Side-chain swaps in a minibinder against a Planctomycetota acyloxyacyl hydrolase

Target, acyloxyacyl hydrolase from Planctomycetota (possibly a single domain of it): MIDALALMLASDVGSDPVPTPKDLEAVAAVQYGAEGSSAFTILVGGGSDLDGADYAQGIAEYSWFVAEGLGLGLYASGIGVWQPIEDAAGGGVGIDIRWHFLREETWSVYGELGCGVQFTTNEVPANTSDTNFAPWAGIGVRQQLDAGTSLMLGVQWFHQSNARTDEQNPGRDSIGAYVGLSWSL

Starting binder: SIKDFVMAFLHFFKAEIKDIYEDKMEHAGEDEKEFLEEGYEYYEELFNGFMEYVEKLLDKVEQ

Predicted starting complex, target first:
């Protein structure tokens, strides 16, 4: 049992055709999340407030690993919102922190949080504001696909509000999920 | 410094969550308030711990 499990784990790592020694060293030197490294990530996803509103969102992010497994990202987003009264579409920019708290050779589990500013064609929530802060937090997994590409899958809490610039803006809370790709730079 | 920037952003994010919490408490029904308050207290304790961990991690990098 233990020997079979160890063999399965070993065969999941490095069982493919052996690249040259130089290729192996390059892969090892560019482990995802290494301090000082960078990544470009595209995420697409969506979710719902479970009360009549749904959203879909695309994100393009540049990130820098400021410590082992700790990424600081800047992102641009596009969003579509299907909600009562009138749908909306827009985009935004923001900052995020993504911490790969469990890192293995070819995969990791991470927590993340971020906040951006969004501008939409119509008010979100309806009859409130078309300019919003959009804080979010989530958990996800990353699976390496090749030497420089990783698959990202995550779930998130996503909030939209006008940053309490008005007394009567409770905002909207949604639960969502995403899939994406991350390229090591 | 990178440490200063990261810690400033985490403090900003904490303030945003506090604002959201306060807004929810203002509109909460009587039977919701205790649940929200307990959840926020738990979150705040965990987030403060995370901030301390991140600060220590970045201190090591800058040495």
């Amino acid at each position: 049992m233990i020997d079979a499990l160890a063999l399965m784990l070993a065969s999941d790592v490095g069982s493919d055709p052996v690249p040259t020694p130089k290729d192996l060293e390059a892969v090892a030197a560019v482990q995802y999340g290494a301090e000082g490294s960078s990544a470009f990530t595209i995420l697409v996803g969506g979710g719902s407030d479970l009360d009549g509103a749904d959203y879909a969102q695309g994100i393009a992010e540049y990130s820098w690993f400021v410590a082992e497994g700790l990424g600081l990202g800047l992102y641009a987003s596009g969003i579509g919102v299907w909600q009562p009264i009138e749908d909306a579409a827009g985009g935004g920019v923001g900052i995020d922190i993504r911490w790969h708290f469990l890192r293995e050779e070819t995969w990791s589990v991470y927590g993340e949080l971020g906040c951006g500013v969004q501008f939409t064609t119509n008010e979100v929530p309806a009859n409130t504001s078309d300019t919003n802060f959009a804080p979010w937090a989530g958990i996800g997994v990353r699976q390496q696909l090749d030497a420089g590409t990783s698959l990202m899958l995550g779930v998130q809490w996503f909030h939209q509000s006008n940053a309490r610039t008005d007394e009567q803006n409770p905002g909207r809370d949604s639960i969502g999920a995403y899939v994406g790709l991350s390229w090591s730079l | 410094s990178i440490k200063d920037f990261v810690m400033a952003f985490l403090h900003f994010f904490k303030a945003e969550i506090k604002d959201i919490y306060e807004d929810k408490m203002e509109h909460a029904g009587e039977d919701e308030k205790e649940f929200l308050e307990e959840g926020y207290e738990y979150y705040e304790e965990l987030f403060n711990g995370f901030m301390e961990y991140v600060e220590k991690l970045l201190d090591k990098v800058e040495q």

All structures and outcomes here were computed, and none has been tested in the lab.

1. The first design swapped L to K at position 57, in the binder's second helix, where the leucine lay against the target's A67. This was predicted to be damaging, and the starting sequence was kept. The lysine version could not be placed reliably on the target, so its contacts are unknown. A likely reason is that an alanine's methyl group suits a greasy neighbor and offers nothing to a charged amine.

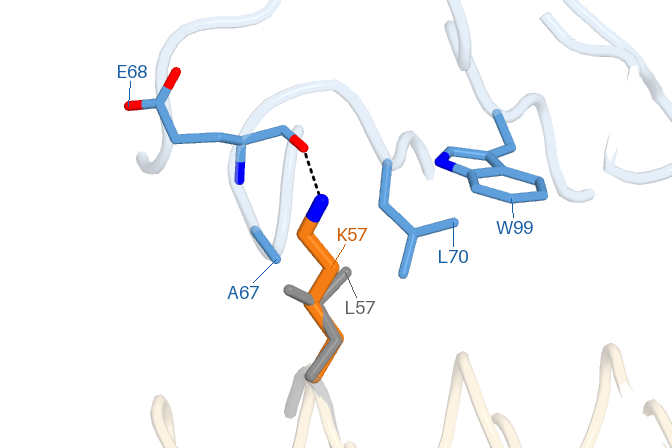
The swap of L to K at binder position 57 near target A67, E68, L70 and W99, with the old side chain in gray, the new one in orange and target residues in blue. Dashes in these pictures mark polar contacts in a single prediction; the description keeps to bonds found in a majority of the models.

2. In the first helix, F13 rested on the target's L113 and G114, and this design swapped it to Y. The prediction was advantageous, making this the best design so far. Y13 held on to those contacts and added a hydrogen bond to the backbone of target W136. Tyrosine probably suited the site because its ring could still cover the nonpolar surface while its hydroxyl reached a polar partner.

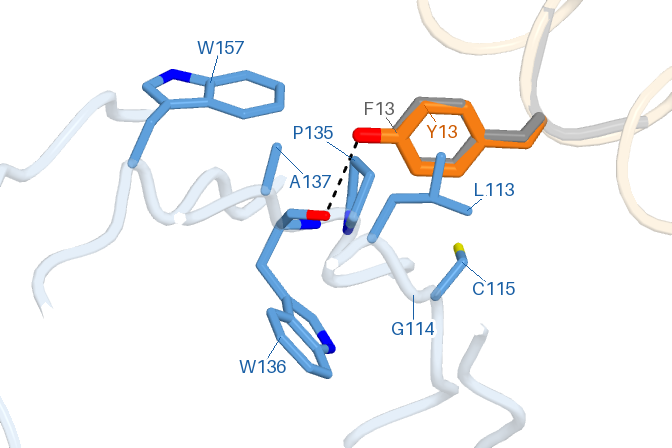
F to Y at binder position 13, with target L113, G114, W136 and nearby residues.

3. Next came L to G at position 46, a second-helix residue with no stable contact with the target. The swap was predicted to be tolerated, with no real gain, and was not carried forward. G46 made no contact either. Glycine usually costs a helix some stability, but any such cost did not show here.

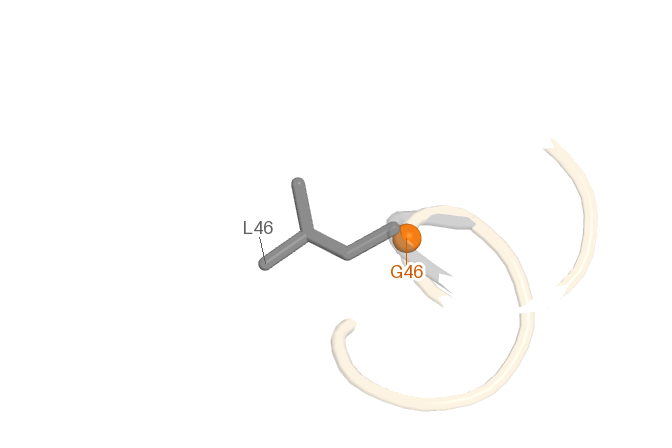
L to G at binder position 46, with no target residue near enough to draw.

4. The binder's E16, in the first helix, leaned on the target's F133 and was swapped from E to I. This was predicted to be advantageous, and it joined Y13 in the best design so far. The isoleucine touched target P135 as well as F133. An aromatic ring and a proline form a nonpolar patch, which plausibly favored a branched hydrocarbon over a carboxylate that prefers to stay in water.

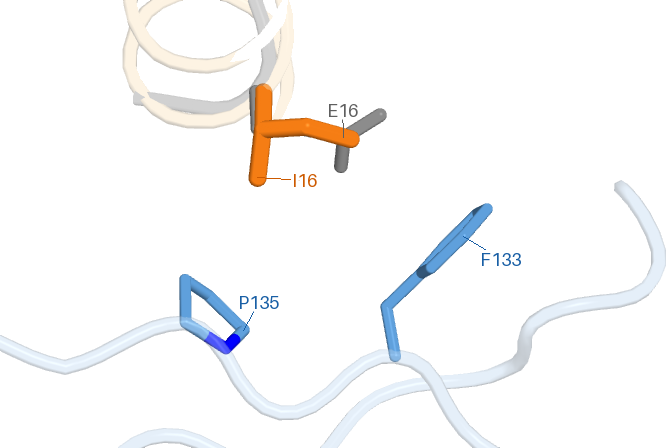
E to I at binder position 16, beside target F133 and P135.

5. This design combined F to G at position 9, D to V at position 23 and F to M at position 50. The binder's F9 had spread across target I95, I97, L113, G114 and C115, D23 had only grazed target N169 and P170, and F50 had rested on target W99. The set was predicted to be severely damaging and was dropped. No dependable binding arrangement emerged. Removing the F9 ring from so broad a hydrophobic patch is the obvious suspect, although the three swaps cannot be judged separately.

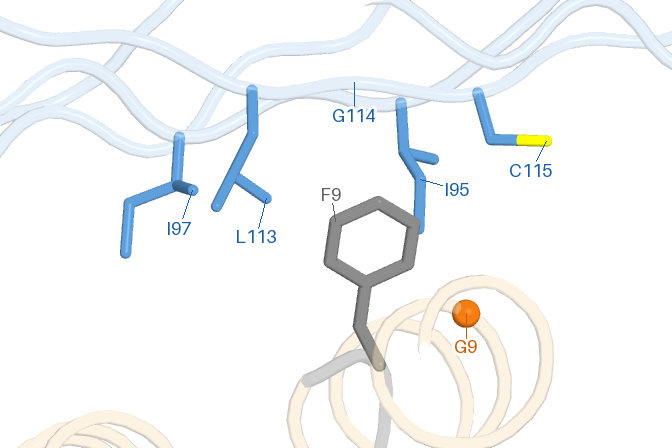
F to G at binder position 9, with target I95, I97, L113, G114 and C115.

6. Position 50 in the second helix was then swapped alone, from F to Y, where the phenylalanine lay against the target's W99. The predicted effect was damaging, so F50 stayed. Y50 still touched W99, and the binder's L10 gained a contact with target I97, so the contacts do not explain the setback. Perhaps the hydroxyl sat poorly among nonpolar side chains. Unlike the one at position 13, it found no hydrogen bond to the target.

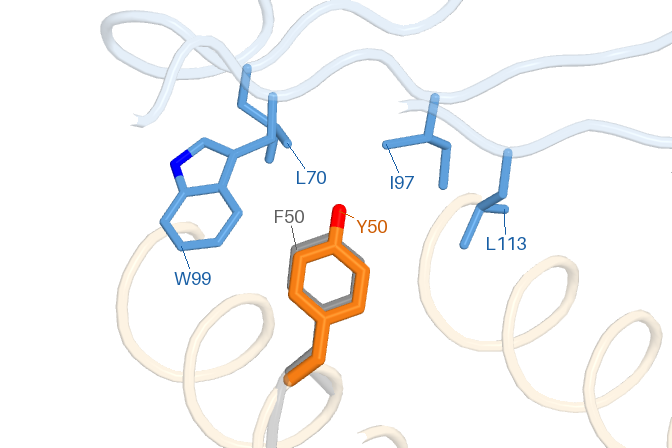
F to Y at binder position 50, among target L70, I97, W99 and L113.

7. Three second-helix swaps came together: E to K at position 34, L to G at position 46 and F to M at position 47. Of the old residues, only F47 touched the target, at L113. The combination was predicted to be advantageous, and all three entered the best design so far. M47 kept the L113 contact, while K34 and G46 stayed clear of the target. Elsewhere, the binder's F50 reached target I97 and its F9 lost target L113. A flexible methionine may have let the neighboring rings settle differently, but no design tested it alone. The glycine had been neutral by itself in design 3.

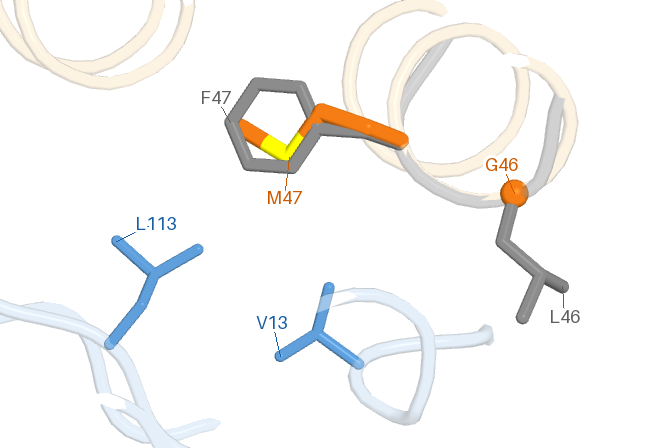
F to M at binder position 47 and L to G at position 46, with target V13 and L113 and the old binder overlaid on the new pose.

8. Another second-helix set swapped Y to L at position 42, E to D at position 52 and K to E at position 60. None of the old residues had a lasting contact with the target. Together the swaps were predicted to be advantageous and were adopted into the best design so far. The new side chains also stayed off the target, though the binder's F9 regained target L113. The contacts say little about the cause. An indirect effect through helix packing or surface charge is possible, and no single swap can take the credit.

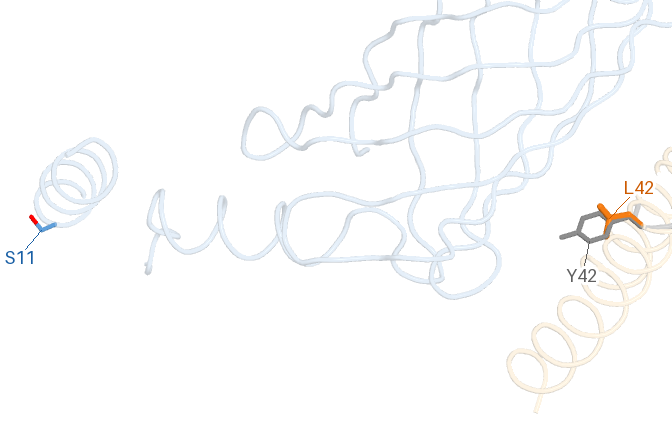
Y to L at binder position 42, with target S11.

9. This design swapped M to I at position 25 in the first helix, along with G to A at position 39 and E to K at position 45 in the second. None of these positions engaged the target. The set was predicted to be tolerated, leaving things about level, and was not kept. The replacements made no stable target contacts. The binder's F9 slipped off target L113 and its F50 off target I97, which suggests that neither contact was decisive here.

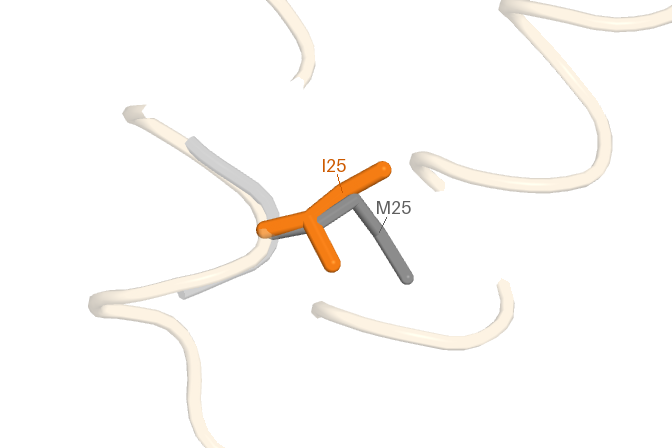
M to I at binder position 25, with no target residue within drawing range.

10. The first helix received L to P at position 10, Y to L at position 13 and D to E at position 23. The binder's L10 had touched target L113, Y13 had covered target L113 and G114 while hydrogen bonding to the W136 backbone, and D23 had brushed the target loop at Q168, N169 and P170. The prediction was severely damaging, and the design was discarded with no trustworthy pose to inspect. Proline tends to disrupt a helix, and leucine cannot make the tyrosine's hydrogen bond. Either could have contributed, but their effects were not separated.

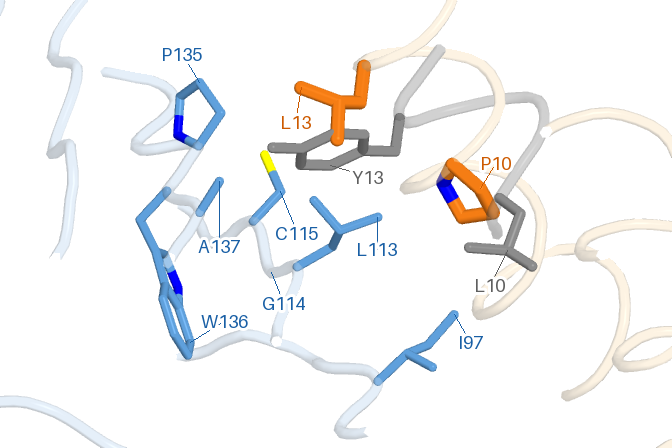
Y to L at binder position 13 and L to P at position 10, with target I97, L113, G114, W136 and their neighbors.

11. The binder's V54, which sat against the target's L70 from the second helix, was swapped from V to F. This was predicted to be severely damaging, and the valine stayed. F54 touched target W99 as well as L70, and the binder's L10 picked up target I97. Meanwhile, binder residues F9, F50 and L57 lost target L113, I97 and L70, respectively. The ring was probably too bulky for a space that fitted valine and disturbed the packing around it, so reaching more of the target did not mean a better fit.

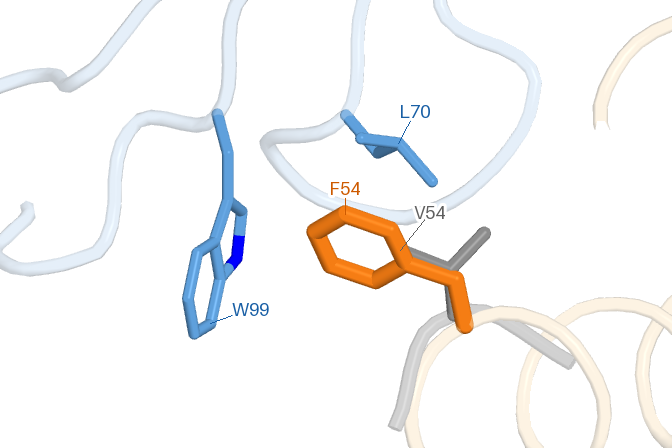
V to F at binder position 54, next to target L70 and W99.

12. This design swapped I to V at position 17, where the first-helix isoleucine touched the target's W157. Shortening it was predicted to be tolerated, with essentially no change, and I17 was retained. The valine no longer reached W157 consistently, and the binder's F9 lost target L113. The W157 contact from this position therefore seemed to contribute little, perhaps because the binder's I20 also lay on that tryptophan.

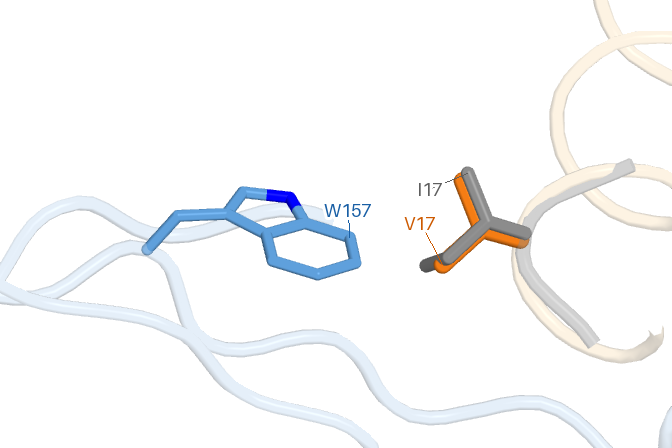
I to V at binder position 17, beside target W157.

13. E to L at position 44 replaced a second-helix glutamate that had no regular contact with the target. The swap was predicted to be tolerated but no improvement, so it was set aside. L44 found no target partner, and the binder's F9 again let go of target L113. In contrast to position 16, there was apparently no nonpolar target surface within reach to reward trading a charge for a hydrocarbon.

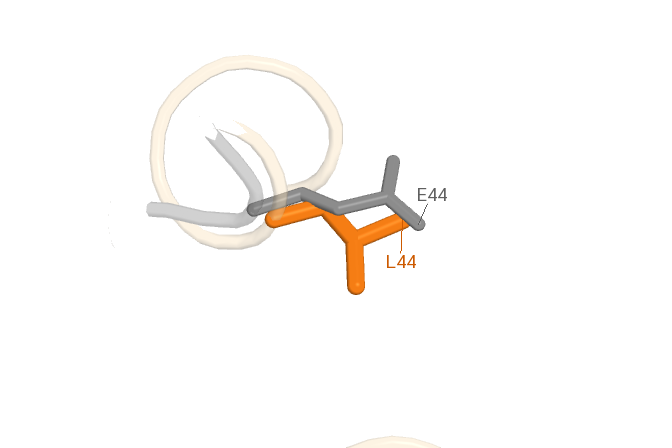
E to L at binder position 44, with no target residue close enough to show.

14. In the first helix, D was swapped to E at position 19. The aspartate had touched the target's R164 in the starting complex but had no persistent contact in the best design so far. The predicted outcome was neutral, a tolerated swap that was not taken forward. E19 made no stable contact either, so the extra methylene was evidently not enough to establish a salt bridge with the arginine.

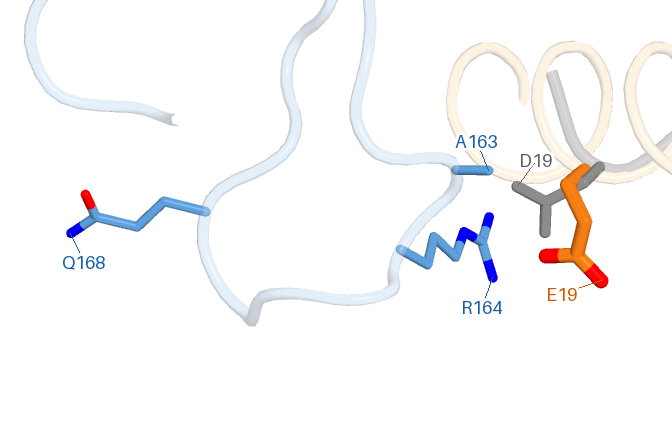
D to E at binder position 19, near target A163, R164 and Q168.

15. E to K at position 45, part of design 9, was now made alone at a second-helix site that did not touch the target. The charge reversal was predicted to be tolerated and made no appreciable difference, so E45 remained. The lysine also stayed off the target, as would be expected of a position that mostly sees solvent.

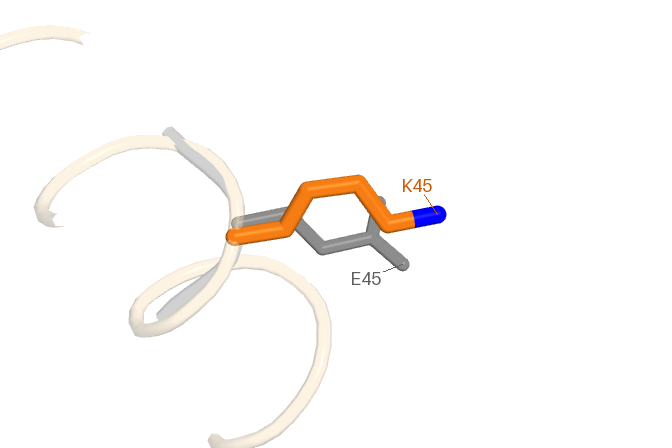
E to K at binder position 45, with no target residue near enough to appear.

16. This design swapped F to Y at position 12, F to M at position 50 and V to F at position 61. The binder's F12 had lain on target C115 and F133, F50 on target I97 and W99, and V61 on target E35 and A67. The combination was predicted to be severely damaging and was rejected. It gave no credible placement on the target. An added hydroxyl, a lost ring and extra bulk could each have upset a contact site. M50 had also been in design 5, but it was never tested alone, so the blame remained shared.

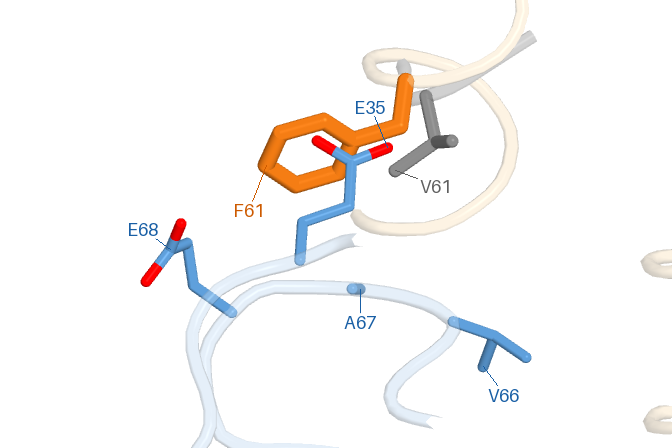
V to F at binder position 61, with target E35, V66, A67 and E68.

17. M to I at position 25, also from design 9, was tried by itself on a first-helix methionine with no settled target contact. It was predicted to be tolerated, with no clear change, and was not adopted. I25 likewise stayed away from the target, which probably explains why the shape of the side chain mattered so little.

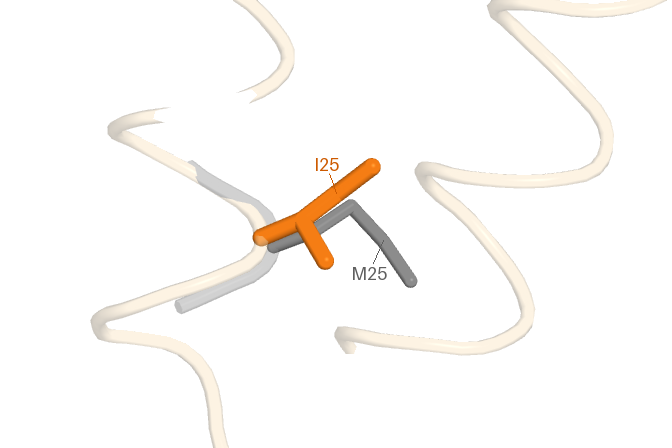
M to I at binder position 25 as a single swap, with no target residue close enough to include.

18. The binder's F50, lying against target I97 and W99, was swapped from F to H. This was predicted to be damaging, and the phenylalanine was kept. H50 still touched W99 but no longer reached I97. Tyrosine and histidine both preserved an aromatic ring and the W99 contact, yet both added polar atoms and both fared worse. The simplest inference is that this site preferred a fully nonpolar ring.

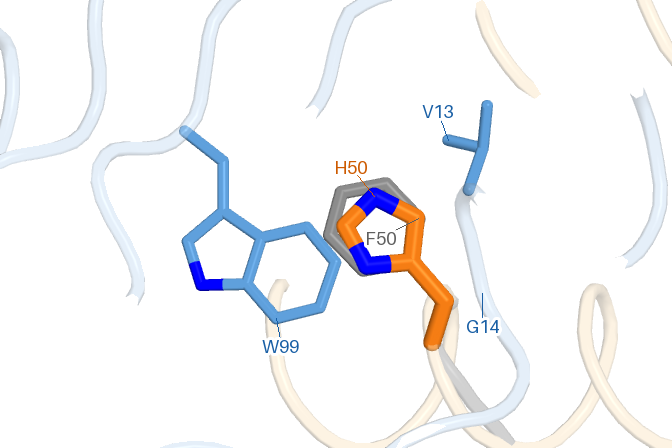
F to H at binder position 50, with target V13, G14 and W99 and the old binder superimposed on the new pose.

The best design overall was design 8, which was predicted to be far better than the start and had a confidently modelled interface. It carried Y13, I16, K34, L42, G46, M47, D52 and E60.

Final binder: SIKDFVMAFLHFYKAIIKDIYEDKMEHAGEDEKKFLEEGYELYEEGMNGFMDYVEKLLDEVEQ

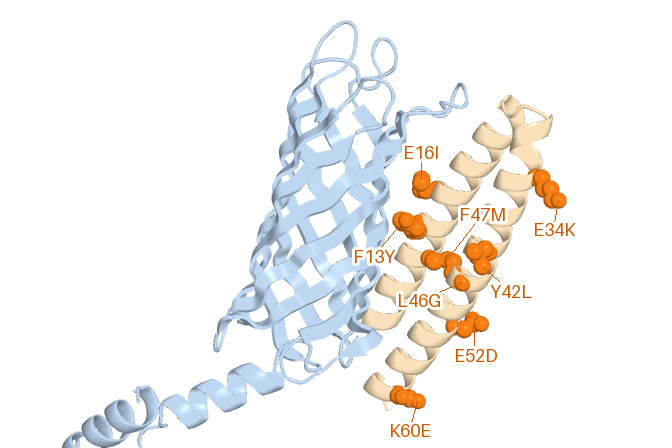
The whole final complex, with the target in pale blue, the binder in pale orange and the side chains that differ from the start as orange spheres.

For this target, the predictions favored two helices laying mostly nonpolar side chains across its strands. On the binder's first helix, that meant a large ring at position 9 over target I95, I97 and L113 through C115, flanked by F5, V6, L10 and F12. The clearest single gains came from tyrosine at position 13, with its hydrogen bond to the target's W136 backbone, and isoleucine at position 16, against target P135. Further along, the binder's I20 covered target W157 and H159, and its K24 formed a salt bridge with target D173, though neither was varied.

On the second helix, the predictions favored phenylalanine at position 50 against target I97 and W99, a compact valine at position 54 against target L70, and nonpolar leucine at position 57 by target A67 and L70. The binder's M47 met target L113, and its L58 and V61 covered target V66 and A67. Binder positions 17, 19, 25, 44, 45 and 46 accepted the swaps tried, with nothing gained from any of them alone.

The predictions argued against a polar ring at binder position 50, a bulky one at 54 and a lysine at 57. Glycine at 9, proline at 10, tyrosine at 12, leucine at 13, methionine at 50 and phenylalanine at 61 also deserve caution, although each appeared only in damaging combinations.